The target is a hemerythrin-like domain-containing protein from Actinomycetes. Its site combines a largely nonpolar surface between helices with loops near both ends of the chain.

Target sequence: MTEGQRIVAWGDELIKLHDGFRRDLAGLRSSRAGAMDLRTHCLTFCDALHAHHEGEDNALFPHLGTEHPELAETLSRLRSEHRVVARLMERIRQLLDHDGTAIGEELDRLATELEAHLDYEEEQLVPILNKMLTLPEEV

Starting 63-residue minibinder: MPRMSAFDLFMMLIELLTQIKNGDGNSRDARREAFRLIRYILREGSPDMRRVARELRREIRRR

In silico complex, binder last:
């Protein structure tokens, strides 16, 4: 029984996607990128992360804010964290365009901020996402 | 077509359904895209995702 009418555990799916980002960033930081095209892999990672945060900012978070008004401050903080991450990614893009000598330090800074952000988002949203039974009925 | 995560599809469907609910000038296009995504999920999705896609298909057809 257990209200187990959930069709898809969307919080678990978010964690799977986030674990992909964690693995990709760890790979960029491990110097194996020196045997790969670091520029291409960094830009691909940044584009994918940006697209994920845009989907959250433009679709998921507005939906959650409507269905769960008590999350308003949490969602505002998450959007602010997306802006911090975006600024770090922009610095990485600029370093890749010039000489890249400090790229490792910026990747480390990005990793610190992103891990904290993903941890907080998962802590706050996964239980709610896992309780969603279907797509919103009041669409 | 590259494989999209289930969560990415979830967010895209939320966006499309919100456009349909709001009745903006893109509702016909949003319906077309929703059916395209539903068809993709029915072909490539997990059993759980296919169940959601069938429910969504039925809901959109009711409108």

All structures here are predicted, and every verdict on binding is computed from them rather than measured. Each candidate makes substitutions in the incumbent, the best binder so far.

With glutamate 15 to aspartate and lysine 21 to proline, is the binder predicted to hold the target more tightly or more loosely than the starting design does?

Result: Neither; it is predicted to bind about as well. In the binder's first helix, the shorter Asp15 still reaches target Ala59, while Pro21 gives up lysine's contact with target Val139. That contact appears dispensable here. The starting design remains the incumbent.

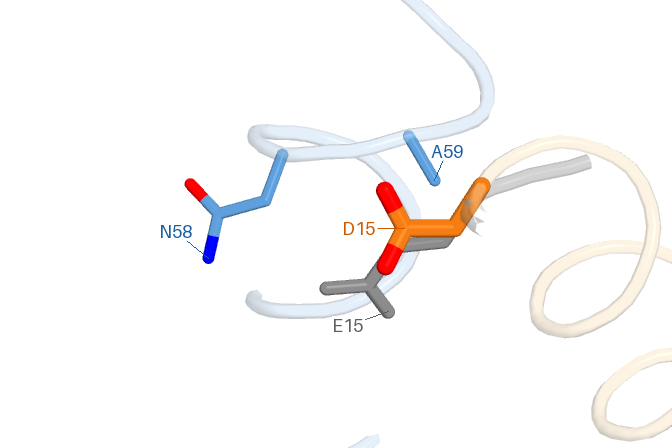
Glutamate 15 to aspartate beside target Asn58 and Ala59, with the old side chain gray, the new one orange and target residues blue. The close-ups each come from a single predicted structure, whose polar contacts are dashed; the discussion ignores those that don't recur across predictions.

Does a candidate with phenylalanine 7 to isoleucine, methionine 11 to histidine and isoleucine 14 to phenylalanine retain, exceed or fall short of the incumbent's predicted binding?

Result: It falls far short, and cannot be placed reliably on the target. Binder Phe7 normally sits among target Trp10, Glu13, Leu14, Leu17, His52, Leu60 and Leu129. Isoleucine may underfill this pocket, though the other substitutions also alter nonpolar side chains facing the target.

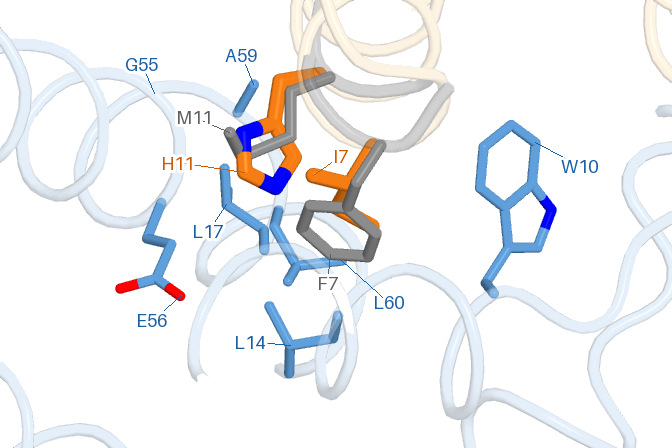
Phenylalanine 7 to isoleucine and methionine 11 to histidine, with target Trp10, Leu14, Glu56 and Leu60.

Suppose phenylalanine 10 to methionine, leucine 13 to methionine and arginine 63 to glutamine are present. Is a poorer binder expected?

Result: Yes, a poorer one, with an uncertain binding position. In the incumbent, Phe10 lies against target Trp10, Met132 and Leu135, and binder Leu13 also meets that leucine. Flexible methionines may fit this patch less snugly.

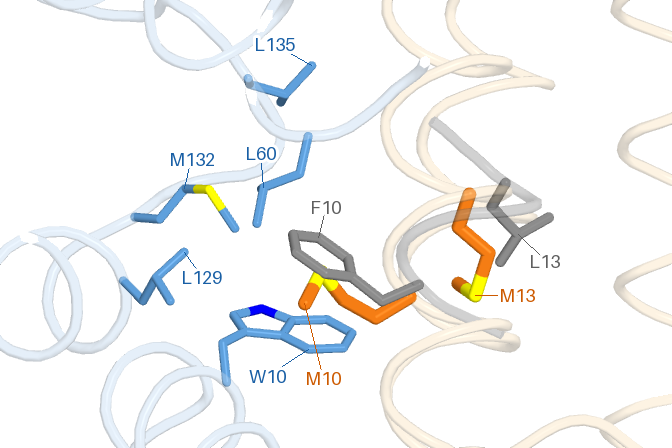
Phenylalanine 10 to methionine and leucine 13 to methionine, with target Trp10, Met132 and Leu135.

Are phenylalanine 7 to valine, phenylalanine 10 to methionine and leucine 17 to glutamine bad news for binding?

Result: Yes, predicted binding weakens, and no dependable arrangement emerges. The binder loses both rings that contact target Trp10, and a polar amide replaces the leucine beside target Leu135. Reduced nonpolar packing is a plausible cause.

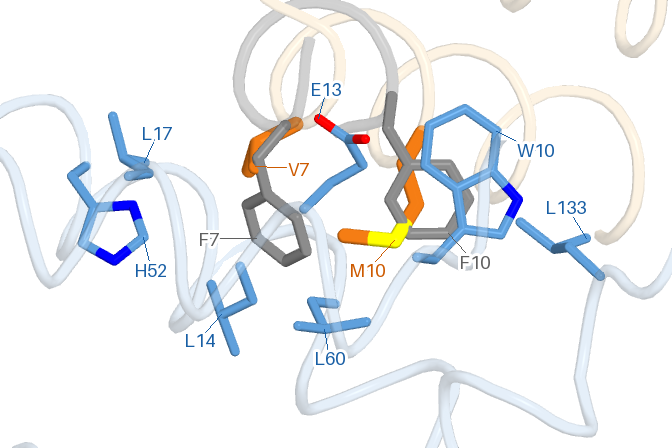
Phenylalanine 7 to valine and phenylalanine 10 to methionine, with target Trp10, Leu14 and His52.

Do isoleucine 14 to leucine and glutamate 15 to leucine make modelled binding tighter or looser?

Result: Neither; it is about the same. Binder Leu14 keeps target His63 and trades Ala59 for Leu60 and Pro136, while binder Leu15 only grazes target Asn58 and Ala59. This region seems to tolerate modest reshaping. The incumbent stays.

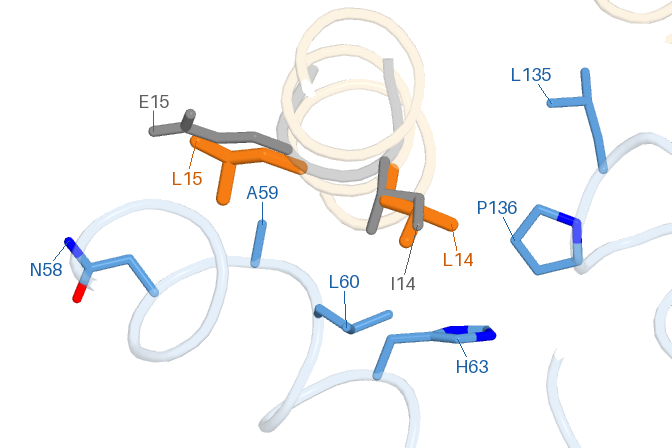
Isoleucine 14 to leucine and glutamate 15 to leucine, with target Ala59, Leu60 and His63.

With phenylalanine 10 to leucine, leucine 17 to alanine and aspartate 48 to glutamine, does computed binding match, exceed or trail the incumbent's?

Result: It trails by a wide margin. The candidate's placement is doubtful, so its contacts cannot be read. Binder Asp48 only brushes target Val8 beforehand; the other substitutions shrink side chains resting on target Leu135, which may matter more.

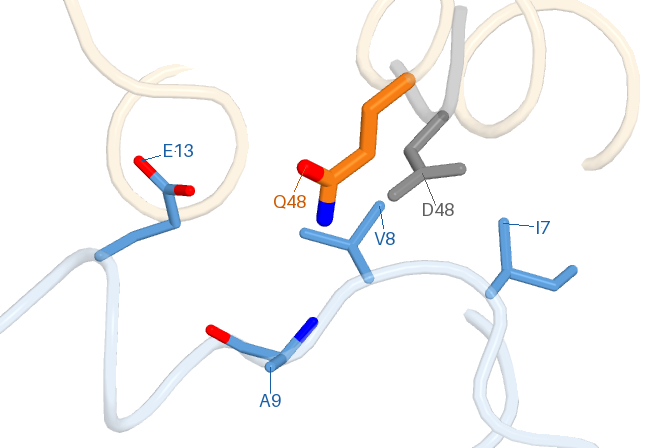
Aspartate 48 to glutamine, overlaid on the incumbent's pose, with target Ile7, Val8 and Glu13.

Suppose the binder carries leucine 13 to isoleucine and arginine 51 to glutamate. Is it predicted to bind more poorly?

Result: No, far better. Binder Ile13 eases away from target Leu135, and Glu51, in the third helix, meets target Ile7 as arginine does. Binder Leu17 loses target Leu135, but binder Glu55 gains it and binder Val52 gains target Thr134. The third helix may sit more favorably, though these contacts hardly explain so large a gain. This candidate becomes the incumbent.

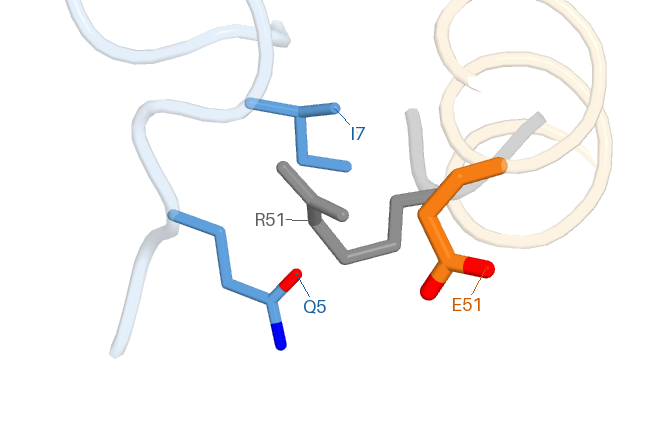
Arginine 51 to glutamate, with target Gln5 and Ile7.

Do phenylalanine 10 to methionine and glutamate 55 to glutamine spell bad news for binding?

Result: Yes, the predicted loss is large. Binder Phe10 spans target Trp10, Met132 and Pro136, whereas methionine keeps only Trp10. Binder residue 55 also switches from target Leu135 to Ile7. Both changes plausibly loosen the hold on the target's C-terminal loop.

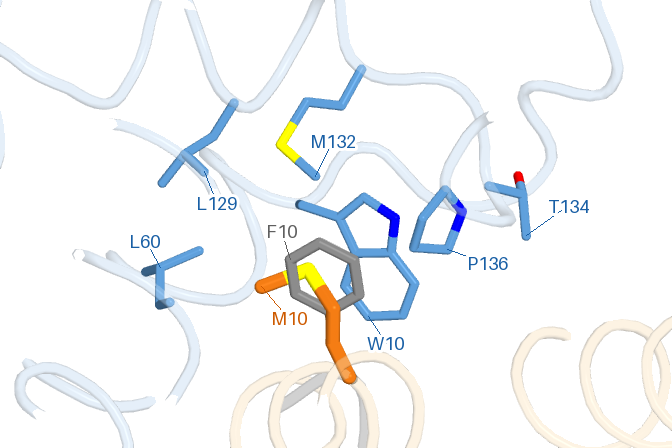
Phenylalanine 10 to methionine, with target Trp10, Met132 and Pro136.

Is tighter or looser binding expected from phenylalanine 7 to alanine, phenylalanine 10 to valine and arginine 63 to lysine?

Result: Much looser binding is expected, with no trustworthy placement. Binder Arg63 has no stable partner at this stage, so the likelier cause is replacing both rings around target Trp10 with side chains too small to fill their space.

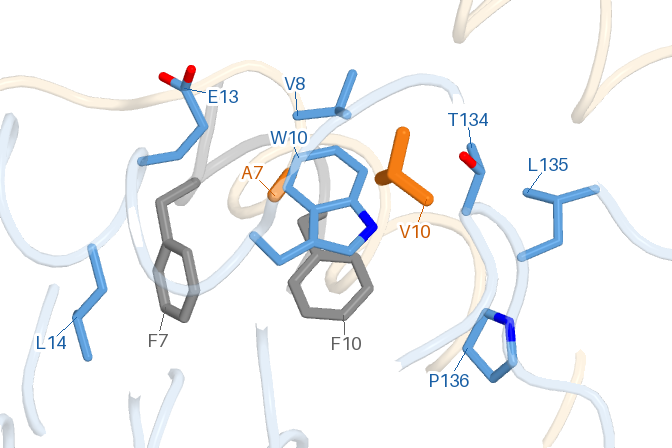
Phenylalanine 7 to alanine and phenylalanine 10 to valine, overlaid on the incumbent's pose, with target Trp10, Leu14 and Pro136.

Does a candidate with phenylalanine 10 to methionine, aspartate 48 to glutamate and leucine 56 to valine retain, exceed or fall short of the incumbent's modelled binding?

Result: It falls short. Binder Met10 again keeps only target Trp10, and binder Glu48 approaches target Glu13, where like charges may repel. Binder Val56 preserves the contact with target Leu135. The binder shifts, and its Asp8 gains a hydrogen bond to target His52, apparently too little to compensate.

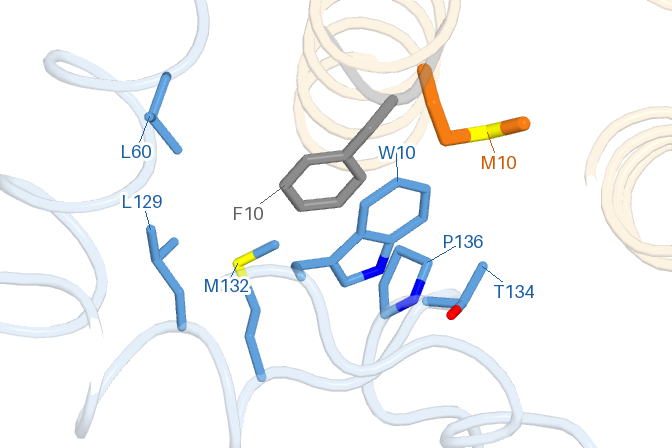
Phenylalanine 10 to methionine, with target Trp10, Leu60 and Met132.

Suppose aspartate 8 to isoleucine and glutamate 55 to leucine are made. Does predicted binding become poorer?

Result: Yes, much poorer, and the complex is uncertain. In the incumbent, Asp8 skims target Leu17 and His52, and Glu55 leans on target Leu135. Those contacts do not explain the loss, but a nonpolar neighbor evidently does not guarantee that a nonpolar substitution helps.

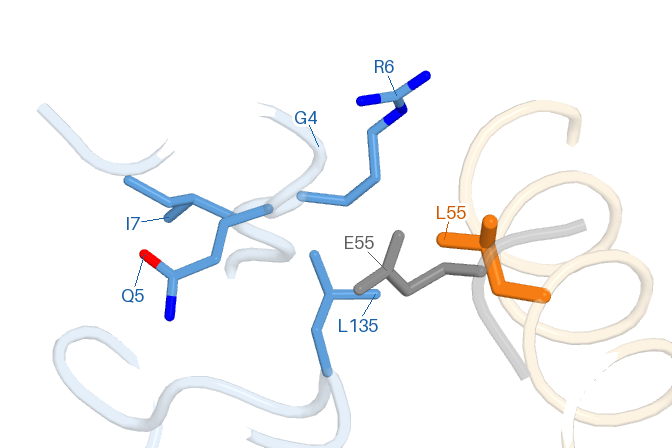
Glutamate 55 to leucine, with target Arg6, Ile7 and Leu135.

Are leucine 9 to isoleucine, leucine 17 to alanine and glutamate 59 to arginine bad news for predicted binding?

Result: No, they are good news. Where binder Glu59 only grazes target Leu135, arginine lies along Leu135 and Val139 and hydrogen-bonds to the Pro136 backbone. Its length and donor groups seem suited to this loop. Binder Ala17 settles against target Pro136, binder Phe10 gains target Leu60 and Leu129, and binder residue 9 still lacks a regular partner. No substitution earns sole credit; all three pass into the new incumbent.

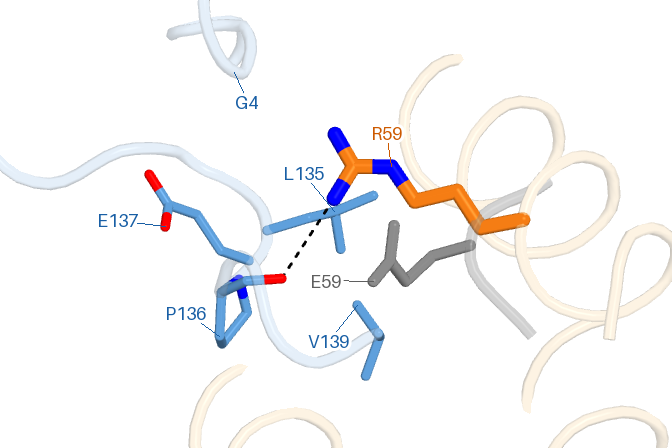
Glutamate 59 to arginine, with target Leu135, Pro136 and Val139.

With alanine 6 to proline, alanine 17 to leucine and arginine 63 to glutamine, is computed binding tighter or looser?

Result: Neither; it is roughly level. Binder Pro6 keeps target Glu13, and binder residue 17 moves from target Pro136 to Val139. Binder Gln63 loses arginine's hydrogen bond to the target's Glu138 backbone, perhaps offset by a new one from binder Lys21 to the target's Val139 backbone. The incumbent stays.

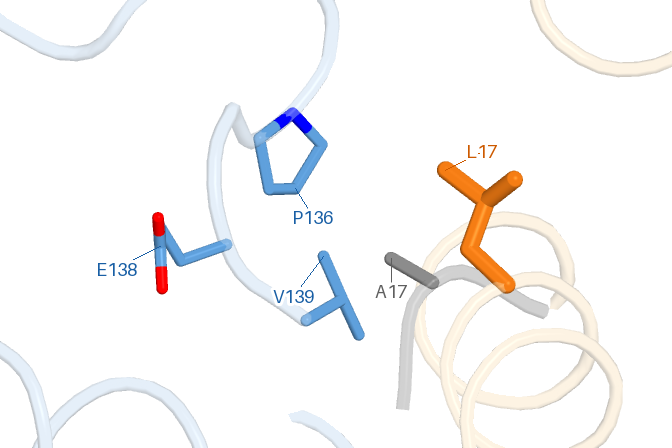
Alanine 17 to leucine, with target Pro136, Glu138 and Val139.

Given phenylalanine 7 to valine and isoleucine 13 to methionine, does predicted affinity equal, exceed or fall below the incumbent's?

Result: It falls far below. Binder Val7 still touches target Glu13, Leu14 and Leu17 but misses Trp10, His52, Leu60 and Leu129, suggesting a partly empty pocket. Binder Met13 keeps target Leu135 and exchanges Pro136 for Trp10.

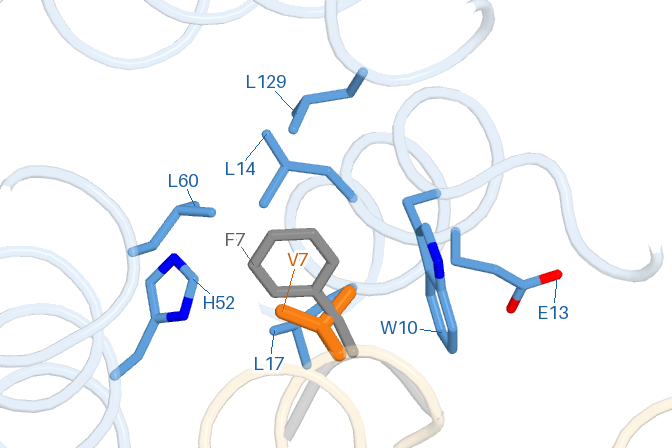
Phenylalanine 7 to valine, with target Trp10, Leu14, His52 and Leu129.

Suppose glutamate 15 to arginine, alanine 17 to isoleucine and arginine 63 to lysine are introduced. Is the binder expected to be poorer?

Result: Yes, poorer. Binder residue 15 remains peripheral, Ile17 trades target Pro136 for Val139, and binder Lys63 loses arginine's hold on the target's tail. Similar changes are tolerated with leucine 17 and glutamine 63, so the difference may lie in binder Phe10 now losing target Leu60 as well as Leu129.

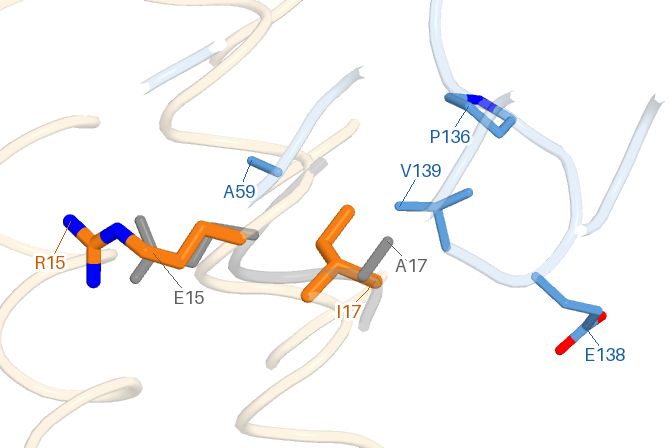
Alanine 17 to isoleucine and glutamate 15 to arginine, with target Ala59, Pro136 and Val139.

Is it bad news to combine serine 5 to methionine, isoleucine 14 to methionine and glutamate 15 to histidine?

Result: Yes, modelled binding drops sharply. Binder residue 14 leaves target Ala59, Leu60 and His63 for Met132. Binder His15 meets target Ala59 and Pro62, while binder Met5 finds no lasting partner. The binder shifts and its Phe10 loses target Leu60 and Leu129, suggesting an unseated first helix.

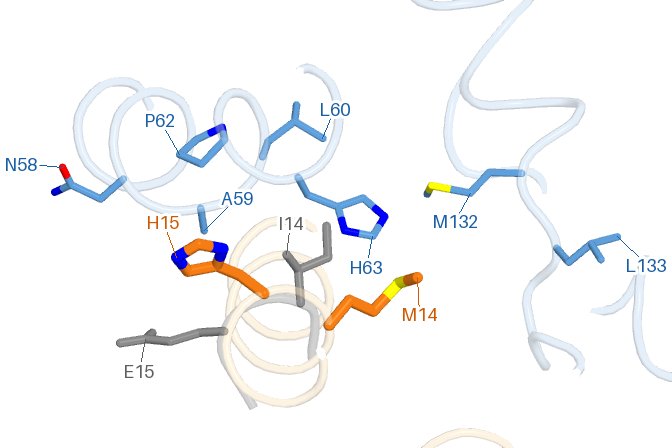
Isoleucine 14 to methionine and glutamate 15 to histidine, with target Ala59, Pro62, His63 and Met132.

Do glutamate 15 to methionine, leucine 16 to arginine and aspartate 48 to phenylalanine tighten or loosen predicted binding?

Result: They loosen it greatly. Binder Met15 and Phe48 settle on target Ala59 and Trp10, respectively. However, binder Arg16 loses leucine's contact with target Val139, and binder Ile13 and Ala17 part from target Pro136. Disturbing that loop probably outweighs the added packing.

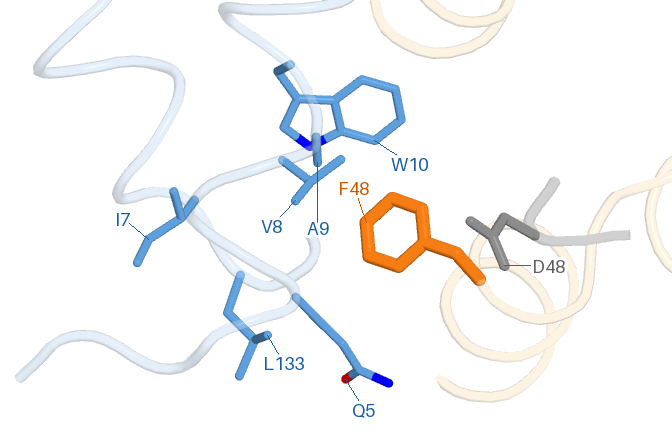
Aspartate 48 to phenylalanine, with target Ile7, Val8 and Trp10.

Does a candidate with alanine 6 to aspartate, leucine 16 to phenylalanine and aspartate 48 to phenylalanine retain, exceed or fall short of the incumbent's computed binding?

Result: It falls far short. Binder Asp6 puts a likely repulsive charge beside target Glu13, where alanine otherwise rests, and binder Phe16 only brushes target Val139. Binder Phe48 gains target Arg6, Val8 and Thr134, but binder Phe10 loses target Leu60 and Leu129.

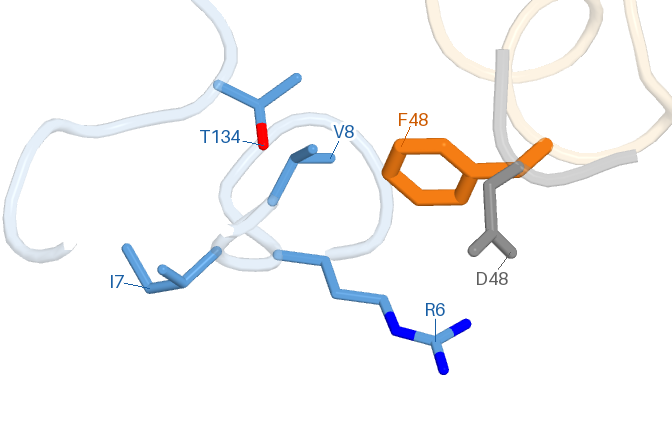
Aspartate 48 to phenylalanine, with target Arg6, Val8 and Thr134.

Suppose isoleucine 13 to lysine and leucine 16 to glycine are present. Is a poorer binder predicted?

Result: Yes, a far poorer one, without a reliable placement. The original side chains cover target Leu135, Pro136 and Val139. Lysine brings charge to this nonpolar patch, while glycine removes a side chain and may destabilize the helix.

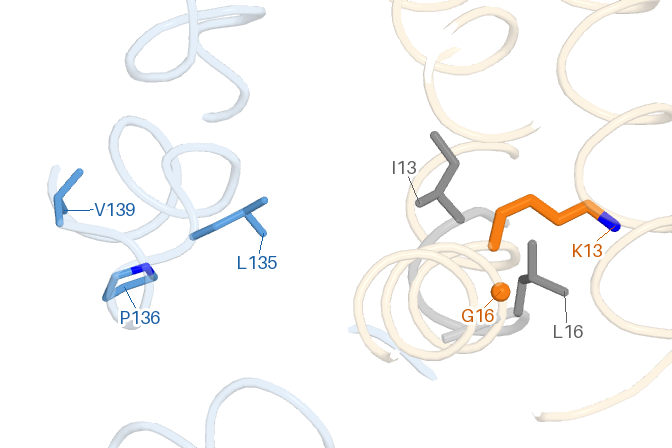
Isoleucine 13 to lysine and leucine 16 to glycine, with target Leu135, Pro136 and Val139.

The best design carries leucine 9 to isoleucine, leucine 13 to isoleucine, leucine 17 to alanine, arginine 51 to glutamate and glutamate 59 to arginine. It is predicted to bind far better than the start, through a confidently modelled interface.

Final sequence: MPRMSAFDIFMMIIELATQIKNGDGNSRDARREAFRLIRYILREGSPDMREVARELRRRIRRR

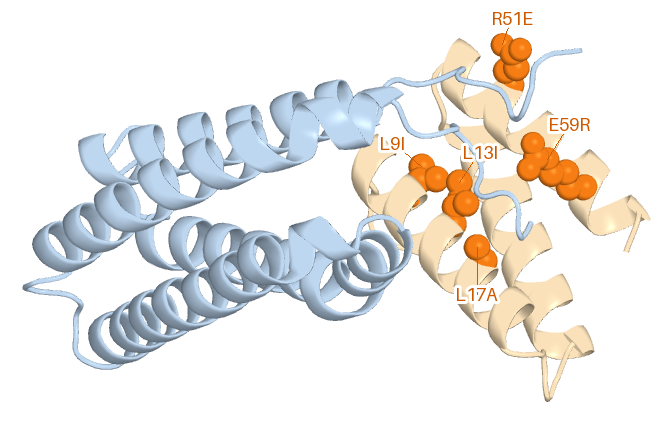
The final complex, with the target pale blue, the binder pale orange and side chains that differ from the start as orange spheres.

Since substitutions always come in groups, preferences at single positions are inferences. The predictions favor two aromatic anchors on the binder's first helix: Phe7 in the pocket lined by target Trp10, Leu14, His52 and Leu60, and Phe10 against target Trp10, Leu60, Leu129 and Met132. Beside them, binder Met11 and an isoleucine or leucine at 14 cover the target helix bearing Leu60.

They also favor a hold on the target's tail, from Leu135 to Val139. The binder supplies nonpolar Ile13 and Leu16, a small Ala17 (leucine appears tolerable), packing from Val52, Glu55 and Leu56, and a long hydrogen-bond donor, Arg59. Binder Glu51, beside target Ile7, arrives with Ile13 in the largest gain.

The predictions argue against replacing either phenylalanine anchor, bringing acidic side chains close to target Glu13, or putting positive charge at binder positions 13 or 16. Added nonpolar bulk at binder positions 8, 48 or 55 appears only in candidates with much weaker predicted binding.